Scientist: What surface does the binder cover?

Colleague: A stretch of exposed strands and the neighbouring helices on a bacterial protein containing a beta-ketoacyl-[acyl-carrier-protein] synthase III C-terminal domain. All structures and binding outcomes here are computed, and none is measured.

Scientist: The target sequence is: MAGREVFKNAVRTMAQAASRALERAGLTADQVDLLVPHQANIRIIEATASHAHIPMERVYVNVDRYGNTSSASIPVALDEARRTGRLQSGMNVLLVTFGAGFTWGAAVLTW

The starting 65-residue minibinder is: MIKINPKNPPLQPPADMFLEAIEPSRKFSDKVFIIVPSADGSEIYIRVRITKDGKFEVTLEEEKQ

Predicted starting complex, target first:
């Protein structure tokens, strides 16, 4: 099945982008307080965290409450995390996405 | 500051998603670094600085050849 190979390449690409974003910010993976992935299925989220070297307890997951919909985007997850106290001032946040057409992106910010 | 090459802009779906996430009403420090692909497959580095009055200062960089 070709989808497995595409999945592996996408996760690797996201992890590399995440690493470069952290390097630009002067941070290491262990300094990431919260990883906010694009809220796909849990298997994608777990693979993303593993390749980014972030333990799952620091990964924000809300896909099991909202399902995999466009409303579960990164802005929605960030707003929810802020309102619930999971995301607080001074935290280093890593954002990663994997989209249609095998697009990708990563961002690092300090809240 | 490197100006955007209009022939090789960042791909919009991932760039737009991150830019929306850092909207000025959300208070971020000036440490916002974004990496997205461009249409030709190169990496575009976007540095965003949010001023105290909530305005964006955006710098776009391509990886040097």
């Amino acid at each position: 099945m070709a989808g497995r190979e595409v999945f592996k390449n996408a996760v690797r690409t996201m992890a590399q982008a995440a690493s470069r974003a952290l390097e630009r910010a002067g941070l290491t993976a262990d300094q990431v307080d919260l990883l906010v992935p694009h809220q796909a299925n849990i298997r994608i989220i777990e693979a993303t965290a593993s390749h980014a070297h972030i333990p799952m307890e620091r990964v924000y997951v809300n896909v099991d409450r909202y399902g995999n919909t466009s409303s579960a985007s990164i802005p929605v997850a960030l707003d929810e995390a802020r309102r619930t106290g999971r995301l607080q001032s001074g935290m280093n946040v890593l954002l990663v996405t994997f989209g249609a057409g095998f697009t990708w992106g990563a961002a690092v910010l300090t809240w | 500051m490197i100006k955007i090459n209009p022939k090789n802009p960042p791909l919009q779906p991932p760039a737009d998603m991150f830019l929306e996430a850092i909207e000025p009403s959300r208070k971020f420090s000036d440490k916002v670094f974004i990496i997205v692909p461009s249409a030709d497959g190169s990496e575009i580095y976007i540095r965003v600085r949010i001023t105290k009055d909530g305005k964006f200062e955006v710098t776009l960089e391509e990886e040097k050849q």

What does E43L do to the binder?

Colleague: E43, on its second strand, forms a salt bridge with target R20 and touches W104. The variant comes out behind in the prediction, with no reliable placement. Leucine cannot pair with arginine's charge, which may explain it.

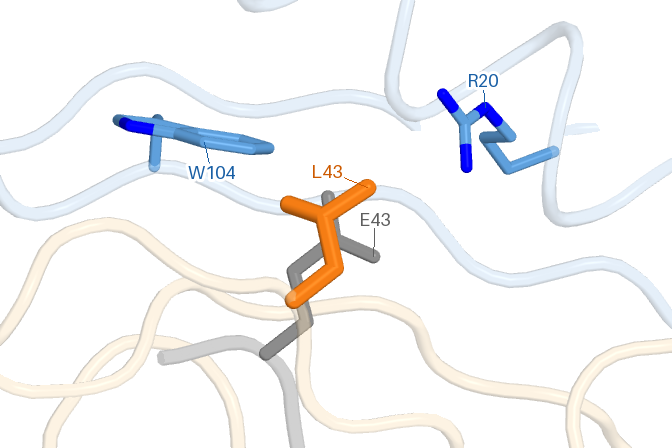
E43L near target R20 and W104, with the old side chain gray, the new one orange and target residues blue. Dashes in these pictures mark polar contacts in a single prediction; the discussion ignores those that don't recur across predictions.

Scientist: What about F28Y with P37E?

Colleague: F28, in the binder's helix, rests against target L109 and W111, and P37, on the first strand, against W104. Predicted affinity is lower. The pose is uncertain, so neither change can be singled out.

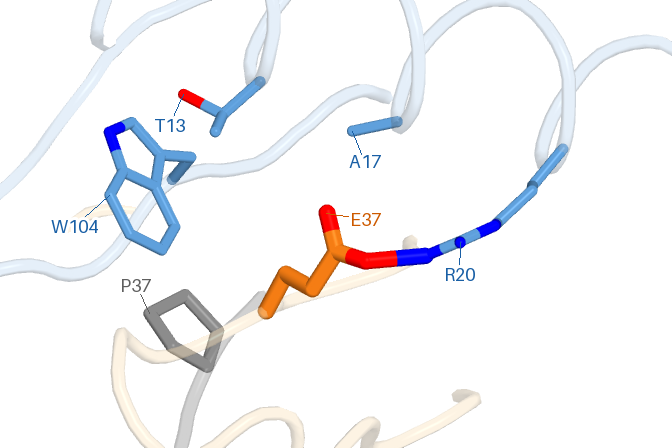
P37E with target T13, A17, R20 and W104.

Scientist: And A21L with E43D?

Colleague: The binder's helical A21 touches target P75, while E43 pairs with R20. This variant is predicted to bind more weakly, without a dependable pose. Leucine might crowd the helix contact, or the shorter aspartate might fall short of R20.

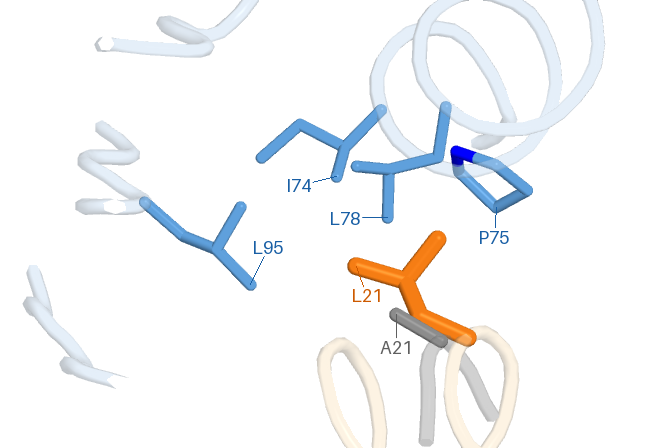
A21L with target I74, P75, L78 and L95.

Scientist: How do M17R and K27N fare together?

Colleague: Both are in the helix, where M17 meets target T97 and K27 grazes W111. The pair comes out behind in the prediction. No clear pose emerges, though burying arginine's charge is a plausible cost.

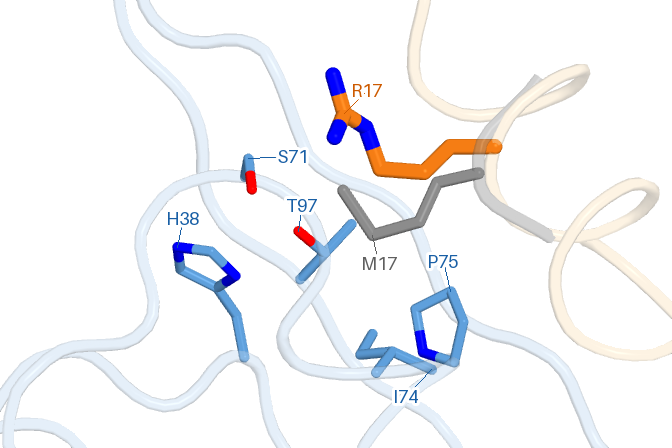
M17R with target H38, S71, I74, P75 and T97.

Scientist: Suppose P37E comes with F33H?

Colleague: P37 touches target W104. F33, on the same strand, lies against R24 and A25 and makes a backbone hydrogen bond with V108. Predicted affinity is higher, and both changes are kept. H33 preserves those contacts, while E37 hydrogen-bonds to target Q16, touches A17 and pairs with W104's backbone. Replacing proline frees a backbone NH, which could extend the strand pairing. Still, P37E also appears in the weaker prediction with F28Y, and neither change is isolated.

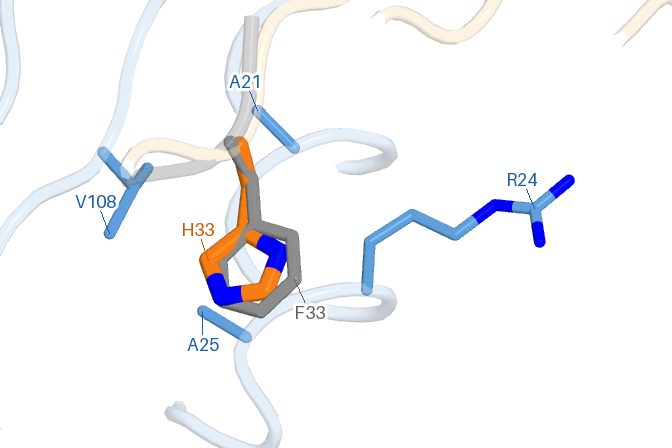
F33H with target A21, R24, A25 and V108.

Scientist: What does Y45F do on that background?

Colleague: Y45, on the second strand, leans against target R24. The variant is predicted to bind more weakly than the best design so far, and its placement is unclear. Only a hydroxyl is removed, so a polar group may suit this arginine-rich patch.

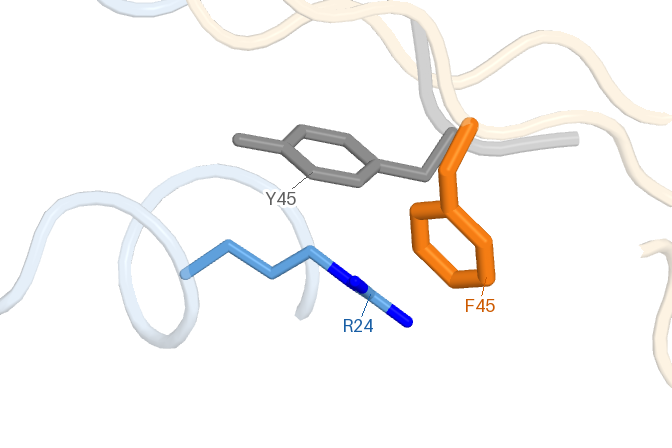
Y45F beside target R24.

Scientist: And I34L?

Colleague: I34, in the first strand, contacts target A107. Predicted affinity is far lower, and no trustworthy pose remains. Isoleucine branches close to the backbone and favors strands, so leucine may disturb either the strand or its fit.

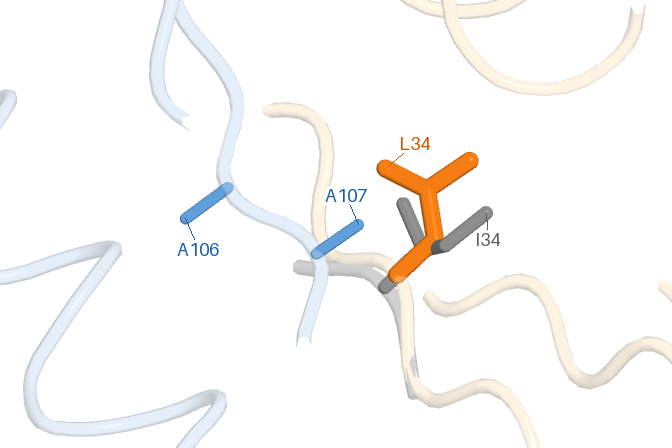
I34L with target A106 and A107.

Scientist: What happens with F18H and R26Y?

Colleague: Both lie in the helix. F18 covers target L95, T97, G105, A106 and A107, while R26 has no lasting contact. The variant falls far behind in the prediction, with no settled pose. A polar histidine on that largely nonpolar floor is the likelier cause, though the changes come together.

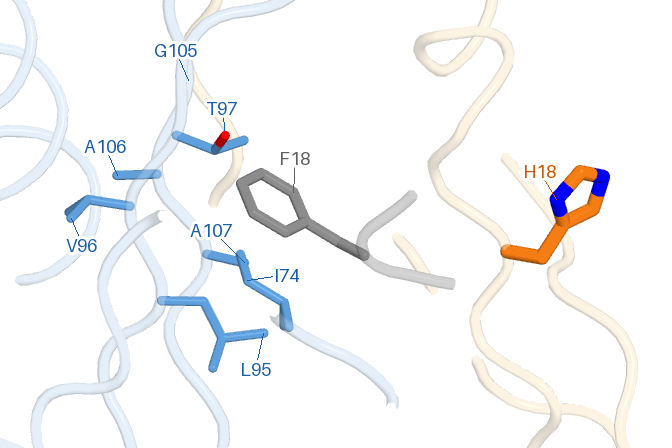
F18H with target I74, L95, T97 and G105 to A107.

Scientist: How about P10H with S25F?

Colleague: Neither of these helix residues has a steady target contact. The variant is predicted to bind more tightly, and both changes carry forward. F25 reaches target L78, R82 and W111, whereas H10 only brushes T103. Elsewhere, binder M17 gains target I74. The phenyl ring probably covers unused hydrophobic surface, but its share is not isolated.

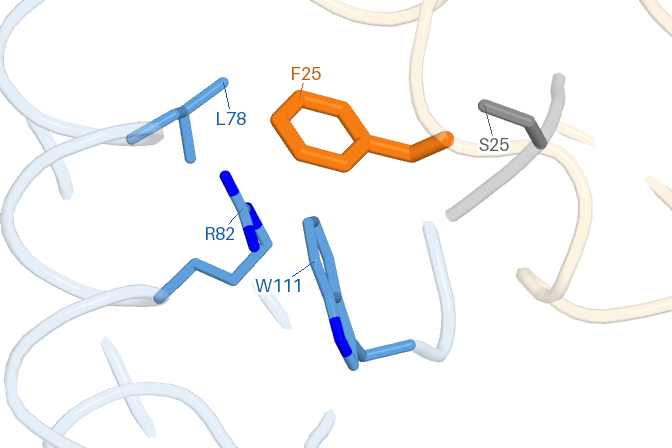
S25F with target L78, R82 and W111.

Scientist: What about F18D alone?

Colleague: F18 still spans target L95, T97 and G105 to A107. Predicted affinity is much lower, with no credible placement. Aspartate removes the ring and puts a charge there. Like the histidine variant, this suggests the site needs nonpolar bulk.

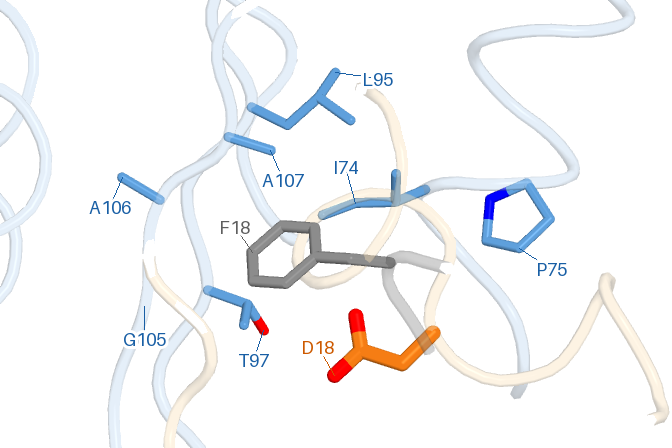
F18D with target I74, P75, L95, T97 and G105 to A107.

Scientist: And L11Q?

Colleague: L11, in the helix, just skims target T103. The change comes out behind in the prediction. Q11 skims it too, while binder E37 gains contacts with Q16 and A17 and binder S29 stops resting against T110. These shifts offer no clear explanation.

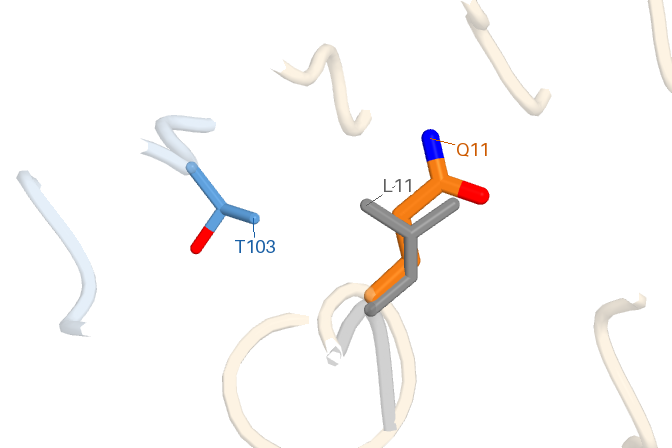
L11Q beside target T103.

Scientist: What does V36Y do?

Colleague: V36, on the first strand, lightly touches target W104 and G105. With tyrosine, the binder is predicted to bind more weakly. Y36 makes fuller contact with both, so more contact alone is not enough. The larger ring may strain the fit between the strands.

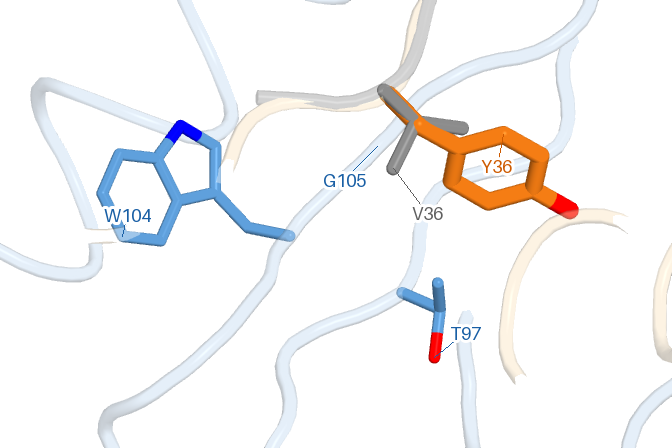
V36Y with target T97, W104 and G105.

Scientist: And A39S with Y45N?

Colleague: A39, in a loop, pairs with the backbone of target F102 and touches W104, while Y45 meets R24. Predicted affinity is lower. S39 keeps alanine's contacts and N45 adds a hydrogen bond to R24, but binder I35 loses target A17. Asparagine may be a poor substitute for tyrosine's broad ring, although serine could also be responsible.

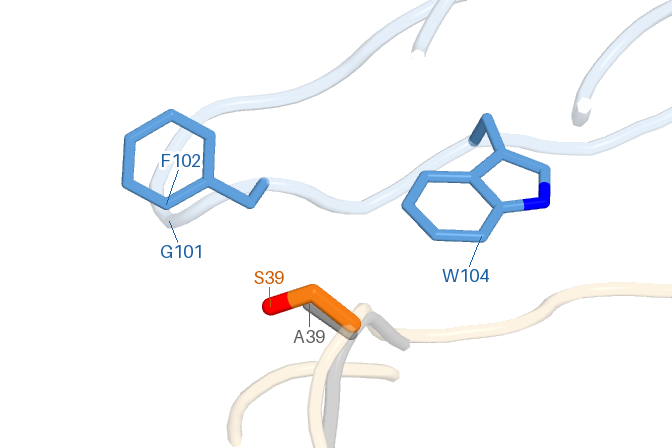
A39S with target G101, F102 and W104.

Scientist: What about S38V?

Colleague: S38, at the end of the first strand, has glancing contact with target G101 through W104. The variant comes out behind in the prediction. V38 sits against T103, while binder F25 loses target R82. Valine's branching may fit poorly where the strand turns.

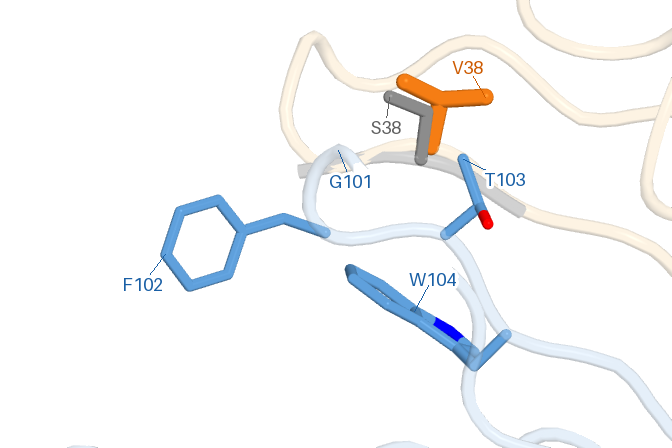
S38V with target G101, F102, T103 and W104.

Scientist: Suppose H33F comes with E43S?

Colleague: H33 contacts target R24, A25 and V108's backbone, and E43 pairs with R20. Predicted affinity is about the same, so neither change is kept. F33 makes the same contacts, and S43 makes no steady ones. Binder E62 gains a salt bridge with target R24, which might compensate. Either ring seems workable at position 33, and E43 looks dispensable in this combination.

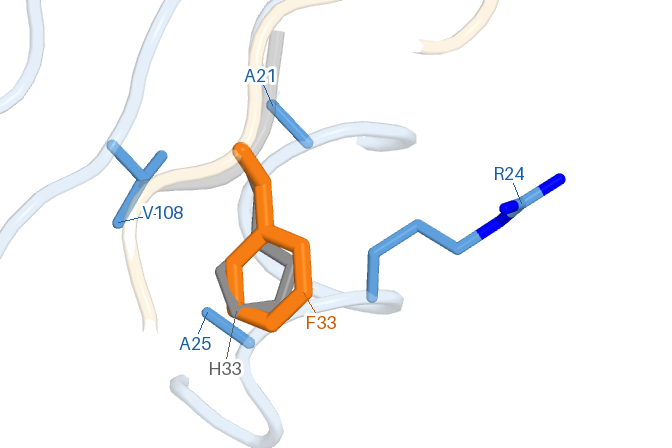
H33F with target A21, R24, A25 and V108.

Scientist: How does S29I fare?

Colleague: S29, in the loop after the helix, touches target T110 and hydrogen-bonds to its backbone. The variant comes out ahead in the prediction and becomes the best design so far. I29 gives up those contacts and lies against W111. Binder M17, A21 and F25 gain target H38, I74 and P75 respectively, though F25 loses R82. Hydrophobic contact with the tryptophan may seat the helix better.

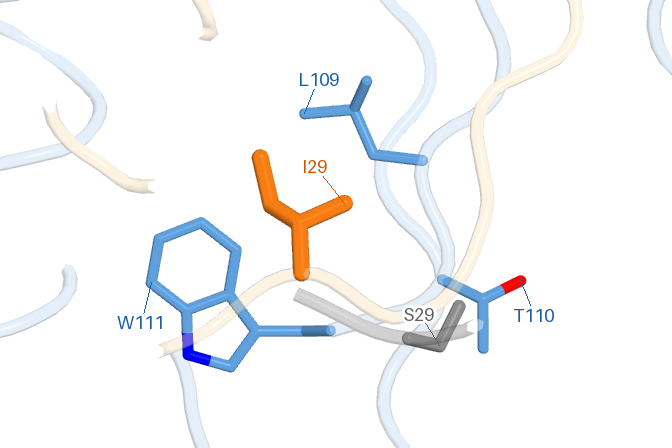
S29I with target L109, T110 and W111.

Scientist: And P24Q?

Colleague: P24 sits within the helix, with no steady target contact. Predicted affinity is higher, and the change is kept. Q24 only grazes target P75, and binder A21 loses I74 and P75, so contacts do not explain the gain. Removing proline may let the helix form more regularly.

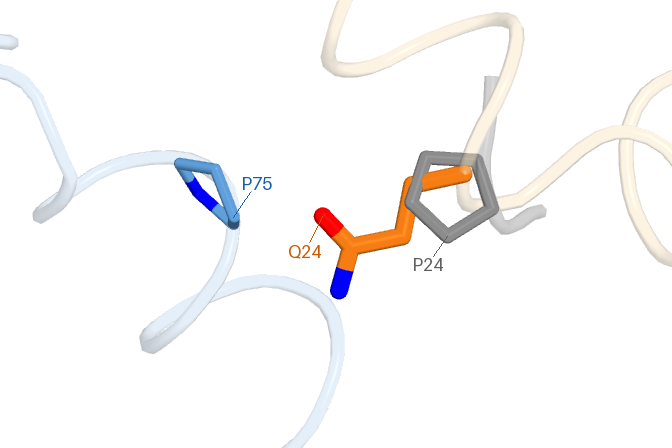
P24Q beside target P75.

Scientist: What about F28Y with K31E?

Colleague: F28 now rests against target R82 and W111. K31, on the first strand, touches T110 and pairs with its backbone. The prediction is essentially level, and neither change is adopted. Y28 keeps both contacts and E31 keeps the backbone bond, which may be why little changes.

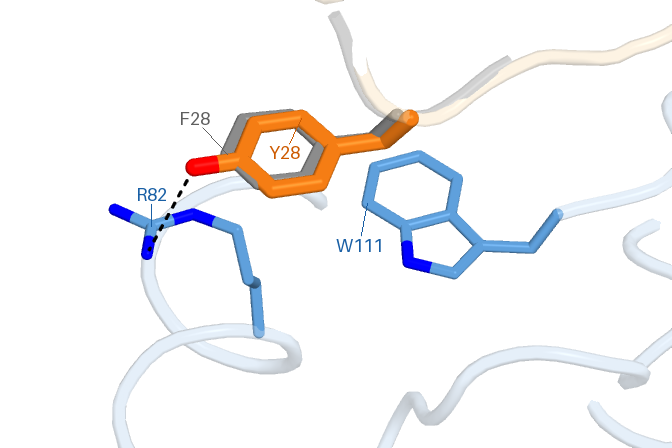
F28Y with target R82 and W111.

Scientist: Which design is best overall?

Colleague: The one carrying P10H, P24Q, S25F, S29I, F33H and P37E. It is predicted to bind far more tightly than the start, with a confidently modelled interface.

Its sequence is: MIKINPKNPHLQPPADMFLEAIEQFRKFIDKVHIIVESADGSEIYIRVRITKDGKFEVTLEEEKQ

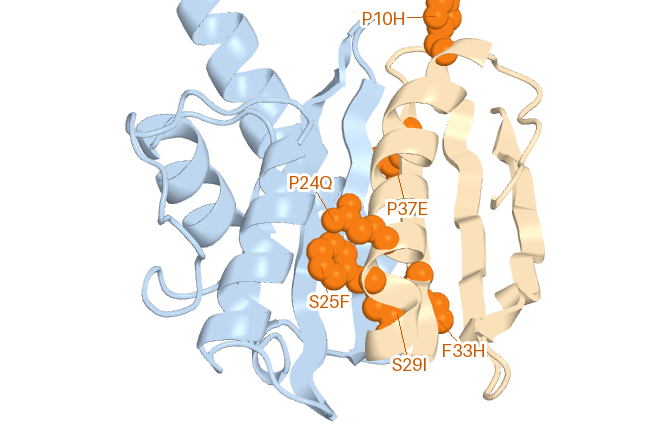
The whole final complex, with the target pale blue, the binder pale orange and side chains that differ from the start as orange spheres.

Scientist: So what does this target want from a binder?

Colleague: The predictions favor a strand paired with the target's exposed edge, with binder positions 30, 31, 33, 35, 37 and 39 bonding to the backbone from target T110 to F102. Alongside it, they favor a hydrophobic helix face: binder F18 over target L95, T97 and G105 to A107, M17 near I74, and F25, F28 and the loop's I29 around W111. Target R20 and R24 are met by binder glutamates at 37, 43 and 61, and by rings at 33 and 45.

They also favor keeping binder I34, V36, S38 and Y45, and having glutamine instead of proline at 24. The predictions argue most strongly against polar or charged replacements for binder F18 and against leucine at 34, and they discourage extra bulk at 36 and 38 even when it adds contact.